The target is the glycine cleavage system transcriptional repressor from Gallaecimonas; the sequence shown may be one domain of it. The structures and binding changes described here are computed by a prediction model, and none has been tested in the lab.

Target sequence: MSQFLVVTAVGEDRPGIVNELVKLASACHCNIVDSRMAILGNEFTLIMLISGDWNAVARLESQMPMLARDHNLLTMMKRTGHHEAANYAHRLELQAVTPDRPGVISQVTQFLAERQVNISALSASTEDDQLHLAIRINLPDGTDLGEFETALAPLCNAAALDVKLSHLTPLTEIRHKE

The site is broad and mixed. Neighboring strands offer greasy side chains, such as Val6, Ile47 and Leu40, with charged Asp34, Arg36 and Lys78 among them. Beside them lie a loop from Thr80 to Ala86, a helix that includes Ile105 and Thr109, and a strand from Asn118 to Leu122.

The binder is a 64-residue minibinder with two helices and a short strand. In its modelled pose, helix 2 runs across the middle of the site, and the strand pairs with the target's strand around Met37 and Ile39.

Starting design: MPRRLTIEEVKAMIQREWERAVEKYGDDPERLVEFFWSRVIQVLARYIATGGKVRIVGSSSSFQ

This is the structural model for those sequences.
Amino acid sequence: MSQFLVVTAVGEDRPGIVNELVKLASACHCNIVDSRMAILGNEFTLIMLISGDWNAVARLESQMPMLARDHNLLTMMKRTGHHEAANYAHRLELQAVTPDRPGVISQVTQFLAERQVNISALSASTEDDQLHLAIRINLPDGTDLGEFETALAPLCNAAALDVKLSHLTPLTEIRHKE
Amino acid sequence: MPRRLTIEEVKAMIQREWERAVEKYGDDPERLVEFFWSRVIQVLARYIATGGKVRIVGSSSSFQ
């Protein structure tokens, strides 16, 4: 029976710090099921979903405070059992290309937050003064895609966003076609 | 003019989002991760809107 540990770490972005966290999990015989990271100036925020048997997770949970102290990390942990994955009506990727302007990303994420849309990934890059934005979103169960698109249109018009929505293939059905 | 958020304020906001996520989904690891991270991205978007600088690293279920 798998046990789970969700670990959030916040601290100074130094070479090798993420590798140290991964190495500790591996040394405790845990698997890293999911991980996500963002860098804020010289700081980082990392979340990891970790699995293992009871002893492995307990050992990792007990050793994390020392690693955190040694590297001046703020860590937050929750040991938990596995439940069924959330049901989402639609799993989509929102793609936009727009002149790189202050606040574009926050305008989009605020729109999503107001509608309780889950954001699972965000990728942003600038090329030739144009922002290329890709946001993976999960629409709540029961959400009508057409209504979502209609609600999105005023934002796109006001922000001059050329937005494209595409469906994501469920993970259990992803196949190599070639 | 909106006041700039400091890094310390952003970290405090992230910590509060963790507390909310644990309250709502503490027994559901997949939902805890999805909810918390979505909230972190929104905090970061607010930080950017007040003049902060962020590098957003894409998420991966196989980041190693």

This design is the first parent. Each mutant is compared with the current parent and replaces it only if it is predicted to bind more tightly.

## Position 64, the tail

What happens when the last residue of the binder gains a positive charge, glutamine 64 to arginine? The mutant is predicted to bind about as tightly as the parent, which stays unchanged. Neither Gln64 nor Arg64 makes a steady contact with the target. Nearby, the binder's Phe63 loses its packing against the target's Ser35, apparently at little cost.

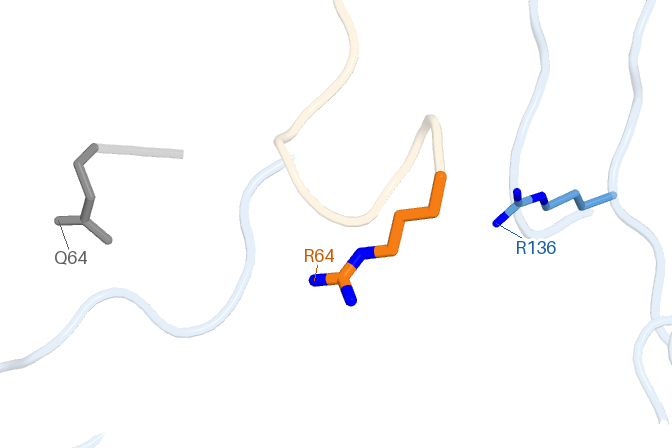
Glutamine 64 to arginine, with the old binder laid onto the new pose: old side chain gray, new one orange, target residue Arg136 blue. Here and below, any dashes link polar atoms that lie close in one sampled model; the description keeps to bonds found in a majority of the models.

## Position 55, on the strand

Arg55 sits on the binder's strand, beside the target's Ile39. Does it matter if arginine 55 becomes asparagine? Predicted affinity is about unchanged, and the parent is kept. Before and after, residue 55 pairs with Ile39 backbone to backbone. That probably explains the tolerance, since this bond doesn't depend on the side chain.

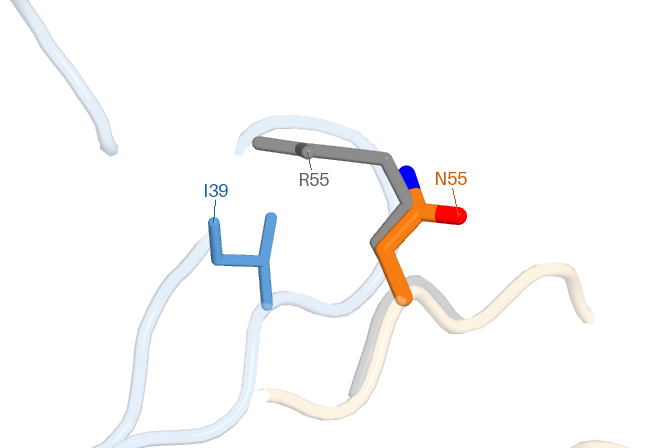
Arginine 55 to asparagine, beside the target's Ile39.

## Position 29, where helix 2 begins

Pro29 packs on the target's Phe4, Thr80 and Gly81. What if proline 29 becomes serine? Predicted affinity increases, and this mutant becomes the parent. Ser29 packs on Leu49 and Thr80, pairs with Gly81 backbone to backbone, and uses its side chain to hydrogen-bond Gly81's backbone and His83. The likely reason is polarity: serine's side chain can hydrogen-bond to this loop, and proline's cannot. Elsewhere, the binder's Trp37 gains a hydrogen bond to the backbone of the target's Ser120.

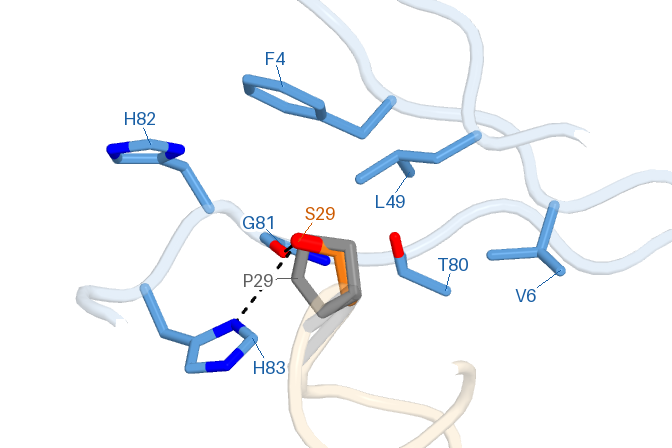
Proline 29 to serine, near the target's Phe4, Val6, Leu49, Thr80, Gly81, His82 and His83.

## Position 30, one residue on

Glu30 packs on the target's His83 and Ala85. Would a shorter, uncharged side chain do better, with glutamate 30 to asparagine? The mutant is predicted to bind about as well as the parent, so Glu30 stays. Asn30 does gain side-chain hydrogen bonds to the backbone of His83 and Glu84, and still packs on Ala85. Small packing losses elsewhere, including Ser38 against the target's Asn118, may offset that gain.

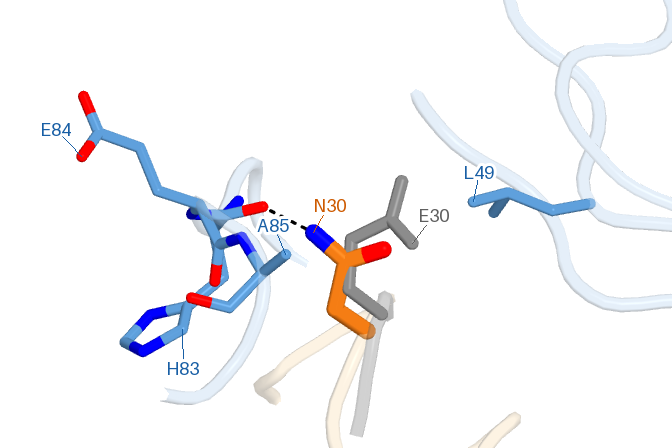
Glutamate 30 to asparagine, near the target's Leu49, His83, Glu84 and Ala85.

## Position 31, a charge reversed

Can a residue without a steady target contact still matter? Take arginine 31 to glutamate, in helix 2. This mutant is predicted to bind more weakly, and the parent keeps Arg31. Neither side chain holds a steady contact. Trp37 trades its hydrogen bond to the backbone of the target's Ser120 for one to Ile119, and loses its packing on Ser120. These small shifts don't clearly explain the result.

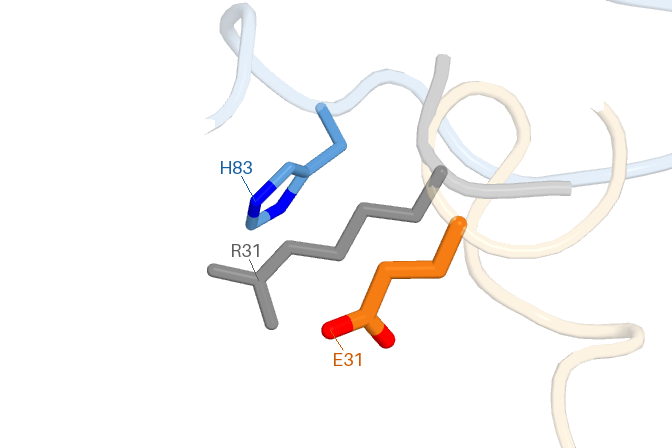
Arginine 31 to glutamate, near the target's His83.

## Positions 27, 32, 42 and 62 together

Now four mutations arrive at once: aspartate 27 to glutamate, leucine 32 to isoleucine, glutamine 42 to glycine, and serine 62 to glutamine. Does the set help? Predicted affinity decreases, and none is carried forward. Glu27 swaps a backbone pairing with the target's Gly81 for a salt bridge with Lys78. Leu32 packed on Val6 and Lys78, while Ile32 meets them only loosely. Gly42 gives up Gln42's packing on Ala113, and residue 62 loses a light contact with Val33. The lost packing may outweigh the new salt bridge, but the set cannot show which mutation is to blame.

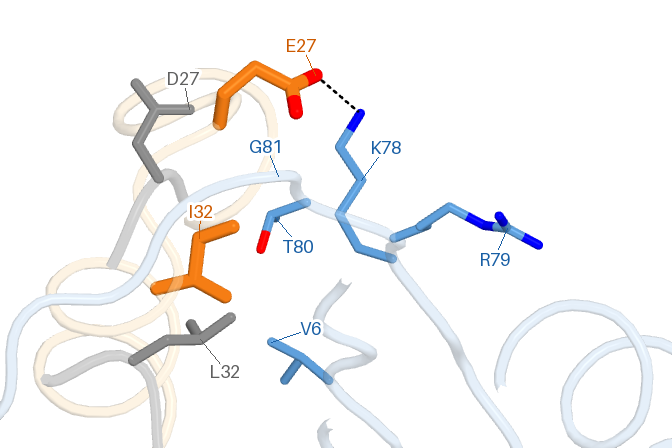
Aspartate 27 to glutamate and leucine 32 to isoleucine, near the target's Val6, Lys78, Arg79, Thr80 and Gly81.

## Positions 26, 29, 36 and 57 together

What of glycine 26 to lysine, serine 29 to aspartate, phenylalanine 36 to leucine, and valine 57 to methionine? The mutant is predicted to bind much more weakly, so the parent stands. In the parent, Gly26 lies lightly against the target's Lys78, Arg79 and Thr80, Ser29 hydrogen-bonds Gly81 and His83, Phe36 packs on Thr8 and Ile47, and Val57 pairs with Met37. For the mutant, the model cannot place the binder reliably, so there are no trustworthy new contacts to explain the drop or to separate the four.

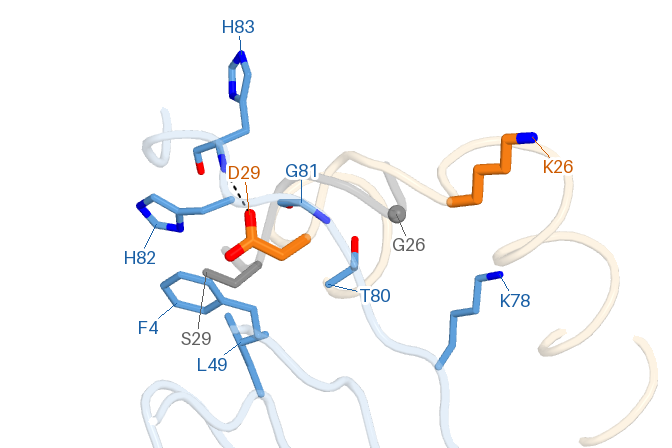
Serine 29 to aspartate and glycine 26 to lysine, near the target's Phe4, Leu49, Lys78, Thr80, Gly81, His82 and His83.

## Position 56, same size, different shape

Ile56, on the strand, packs on the target's Leu122. Is leucine an even trade, in isoleucine 56 to leucine? It is predicted to bind more weakly, and Ile56 stays. Leu56 still reaches Leu122 and adds Ala38, so the local contacts don't explain the loss. Farther off, Glu34's backbone loses a hydrogen bond to the target's Asn118, and Ser38 stops packing there. The different branching of the side chain may disturb the fit.

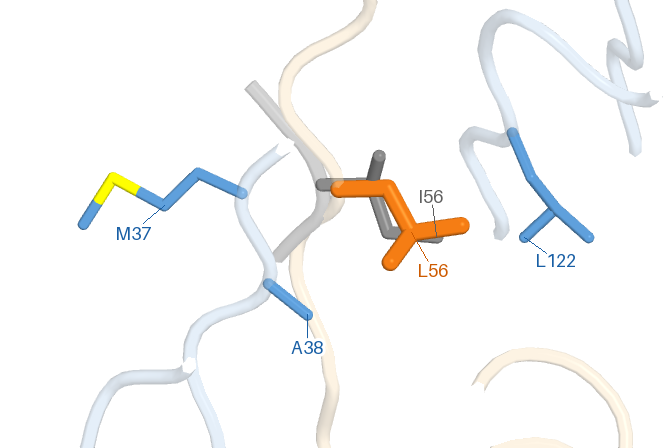
Isoleucine 56 to leucine, near the target's Met37, Ala38 and Leu122.

## Position 49, near the end of helix 2

Ala49 rests lightly against the target's Gly103 and Ser106. What does alanine 49 to aspartate do? Predicted affinity increases, and Asp49 joins Ser29 in the new parent. Its side chain hydrogen-bonds the backbone of Ile105 and Ser106 as well as Ser106's side chain, while packing on Gly103 and Ile105. Alanine has no polar group to offer here, which probably accounts for the gain.

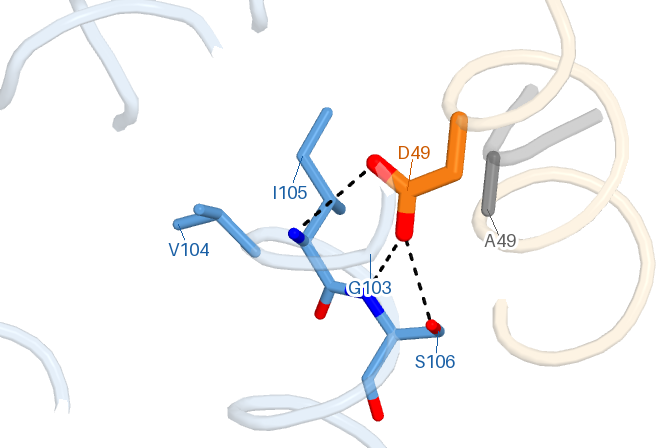
Alanine 49 to aspartate, near the target's Gly103, Val104, Ile105 and Ser106.

## Position 49 again

Ile105 is greasy, so would a greasy partner serve as well? With aspartate 49 to isoleucine, the mutant is predicted to bind much more weakly, and the parent keeps Asp49. Ile49 does pack on Ile105, but every hydrogen bond made by Asp49 is gone, and the neighboring Ile48 loses its own packing on Ile105. It seems that grease alone cannot replace polar contact here.

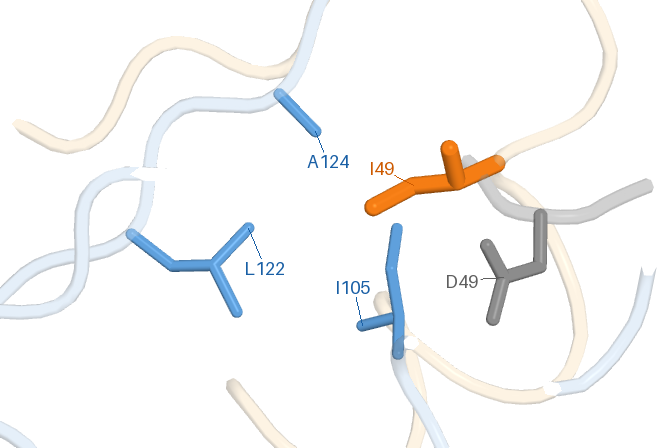
Aspartate 49 to isoleucine, with the old binder laid onto the new pose, near the target's Ile105, Leu122 and Ala124.

## Position 42, facing the target's helix

Gln42, in helix 2, lightly meets the target's Thr109, Ala113 and Ile119. Is a shorter, charged residue welcome, in glutamine 42 to aspartate? Predicted affinity decreases, so Gln42 remains. Asp42 gains a hydrogen bond to Thr109 but no longer meets Ala113 or Ile119, perhaps because its side chain is shorter. One new bond does not guarantee a net gain.

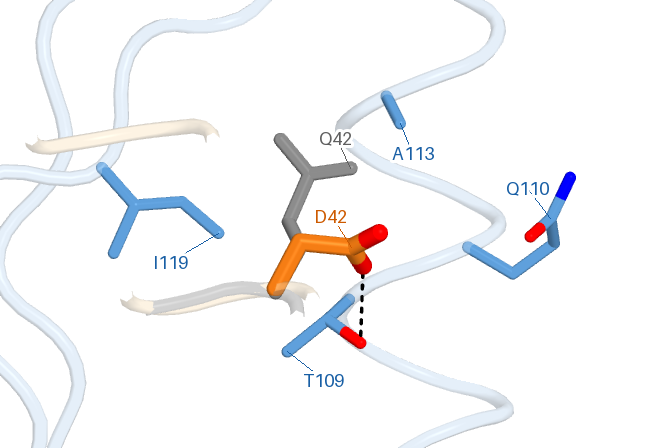
Glutamine 42 to aspartate, near the target's Thr109, Gln110, Ala113 and Ile119.

## Positions 18, 30, 42 and 60 together

Consider tryptophan 18 to phenylalanine, glutamate 30 to proline, glutamine 42 to phenylalanine, and serine 60 to asparagine. Do they add up to a gain? The mutant is predicted to bind more weakly, and the parent is unchanged. Trp18, on helix 1, spans the target's Val6, Thr8, Met76, Met77 and Lys78, whereas Phe18 loses Val6 and Thr8. Pro30 packs on His83 instead of Ala85, Phe42 packs more fully on Thr109, Gln110 and Ala113, and Asn60 keeps its backbone pairing with Ser35. The smaller ring at position 18 may contribute to the loss, though the four are not separated.

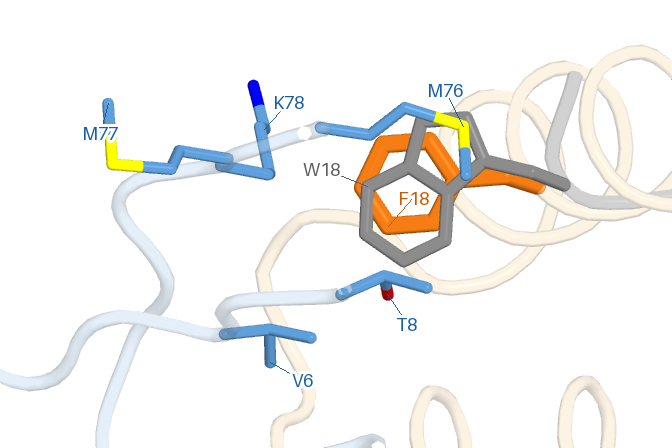
Tryptophan 18 to phenylalanine, near the target's Val6, Thr8, Met76, Met77 and Lys78.

## Positions 27, 34, 45 and 46 together

What follows from aspartate 27 to glutamate, glutamate 34 to phenylalanine, alanine 45 to glutamine, and arginine 46 to glutamate? Predicted affinity drops sharply, and all four are dropped. Glu27 keeps its pairing with the target's Gly81 and adds a salt bridge with Lys78. Gln45 gains hydrogen bonds to the backbone of Ile105 and Ser106, but loses Thr109. Residue 46 loses a light touch on Ser106. Phe34 packs on Asn118 but cannot keep Glu34's side-chain hydrogen bond to Tyr88, a plausible part of the loss. The whole binder also shifts, so no single mutation can be blamed.

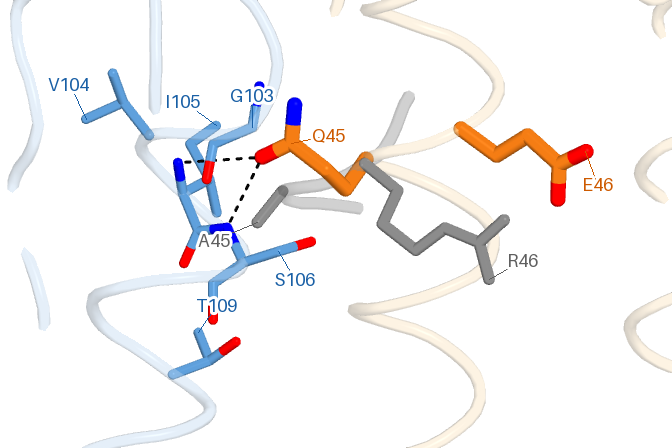
Alanine 45 to glutamine and arginine 46 to glutamate, near the target's Gly103, Val104, Ile105, Ser106 and Thr109.

## Position 33, mid-helix

Val33 packs on the target's Val6 and Arg36. Could a negative charge exploit that arginine, in valine 33 to glutamate? The mutant is predicted to bind more weakly, and Val33 stays. Glu33 does form a salt bridge with Arg36, but it also sits near the target's Asp34, which has the same charge, and it loses Val6. Repulsion from Asp34 may cancel the benefit.

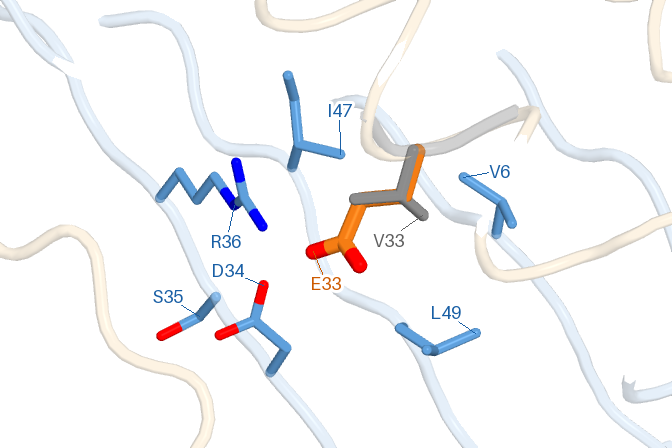
Valine 33 to glutamate, near the target's Val6, Asp34, Ser35, Arg36, Ile47 and Leu49.

## Positions 34, 46, 48 and 49 together

How does the parent take glutamate 34 to glutamine, arginine 46 to tryptophan, isoleucine 48 to glutamine, and aspartate 49 to leucine? Predicted affinity decreases, and the parent stays. Gln34 keeps a hydrogen bond to the target's Tyr88, and Trp46 finds no steady contact. Gln48 leaves Ile105 to pack on Ala124 and hydrogen-bond its backbone. Leu49 packs on Ile105 but, like isoleucine there, makes none of aspartate's hydrogen bonds. That loss may well contribute, though the other three changes cloud the picture.

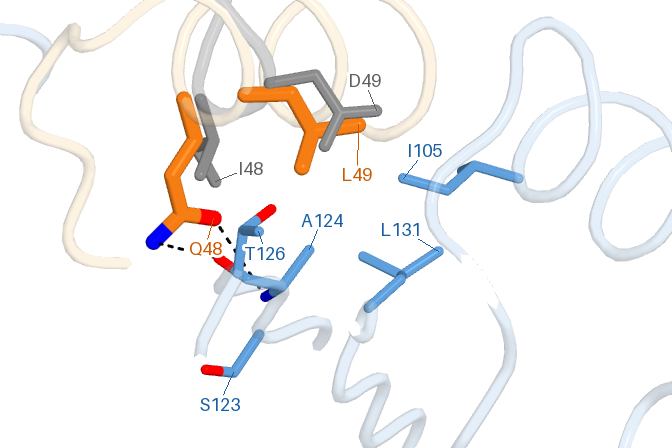
Aspartate 49 to leucine and isoleucine 48 to glutamine, with the old binder laid onto the new pose, near the target's Ile105, Ser123, Ala124, Thr126 and Leu131.

## Position 24, late in helix 1

Does removing a charge matter in lysine 24 to methionine? Predicted affinity is essentially level, and Lys24 remains in the parent. Neither residue holds a steady contact with the target, which fits the small effect.

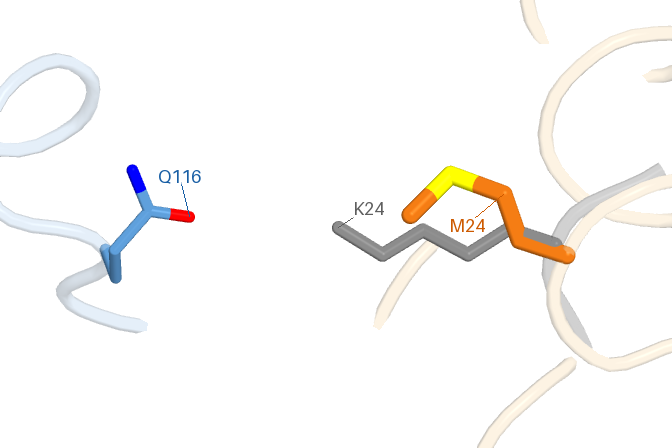
Lysine 24 to methionine, near the target's Gln116.

## Positions 30, 34, 42 and 44 together

Here glutamate 30 to asparagine returns, alongside glutamate 34 to aspartate, glutamine 42 to arginine, and leucine 44 to valine. What does the combination do? It is predicted to bind more tightly, and all four mutations enter the parent. Asn30 hydrogen-bonds the backbone of the target's His83. Asp34 forms a salt bridge with Arg36 and keeps its hydrogen bond to Tyr88. Arg42 hydrogen-bonds Gln110 and packs on Ala113, while Val44 packs on Leu122 as well as Leu40. The added polar contacts may help, but credit belongs to the set. Asparagine 30 alone made little difference in an earlier parent.

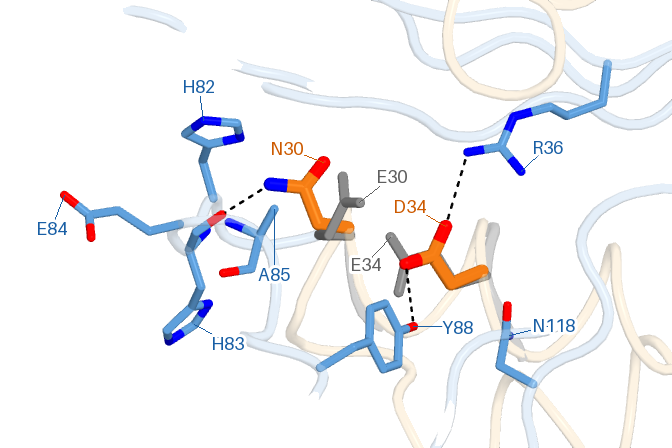
Glutamate 34 to aspartate and glutamate 30 to asparagine, near the target's Arg36, His82, His83, Glu84, Ala85, Tyr88 and Asn118.

## The design that results

This last mutant is the overall best, and it is predicted to bind much more tightly than the starting design. It carries six mutations: Ser29, Asn30, Asp34, Arg42, Val44 and Asp49.

Final design: MPRRLTIEEVKAMIQREWERAVEKYGDDSNRLVDFFWSRVIRVVARYIDTGGKVRIVGSSSSFQ

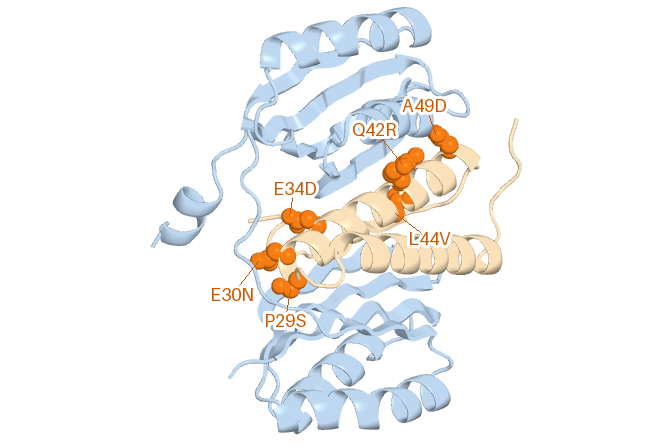
The whole final complex, with the target pale blue, the binder pale orange, and the side chains that differ from the start shown as orange spheres.

## What this target wants from a binder

The predictions favor a greasy core edged with well-placed polar groups. In the final model, Trp18 covers Val6, Thr8 and the strand from Met76 to Lys78, while Val33, Phe36, Trp37 and Ile41 line the middle of helix 2. Trp37 and Ile41 were never varied, so their importance is inferred from contacts alone. Trp18 and Phe36 were changed only within weaker sets, which hints that large aromatic side chains suit them. At position 33, valine is favored over glutamate, and on the strand, isoleucine 56 is favored over leucine.

At the rim, small polar side chains do well. Serine 29 suits the loop at Gly81 better than proline. Aspartate 49 has the clearest support: it improves on alanine, isoleucine is much worse, and leucine appears in a weaker set. Position 42 seems to want reach. Aspartate is worse there, glycine and phenylalanine sit in weaker sets, and arginine belongs to a stronger one. Aspartate 34, beside Arg36 and Tyr88, is promising but not proven by itself.

The strand holds on largely through its backbone, so position 55 tolerates a new side chain, as do positions 24 and 64, which lie off the interface. Arginine 31 is a caution, because reversing its charge hurts although it makes no steady contact.

What is best avoided is a greasy residue at position 49, a negative charge near the target's Asp34 without a compensating gain, and the assumption that one new hydrogen bond or salt bridge will pay for lost fit.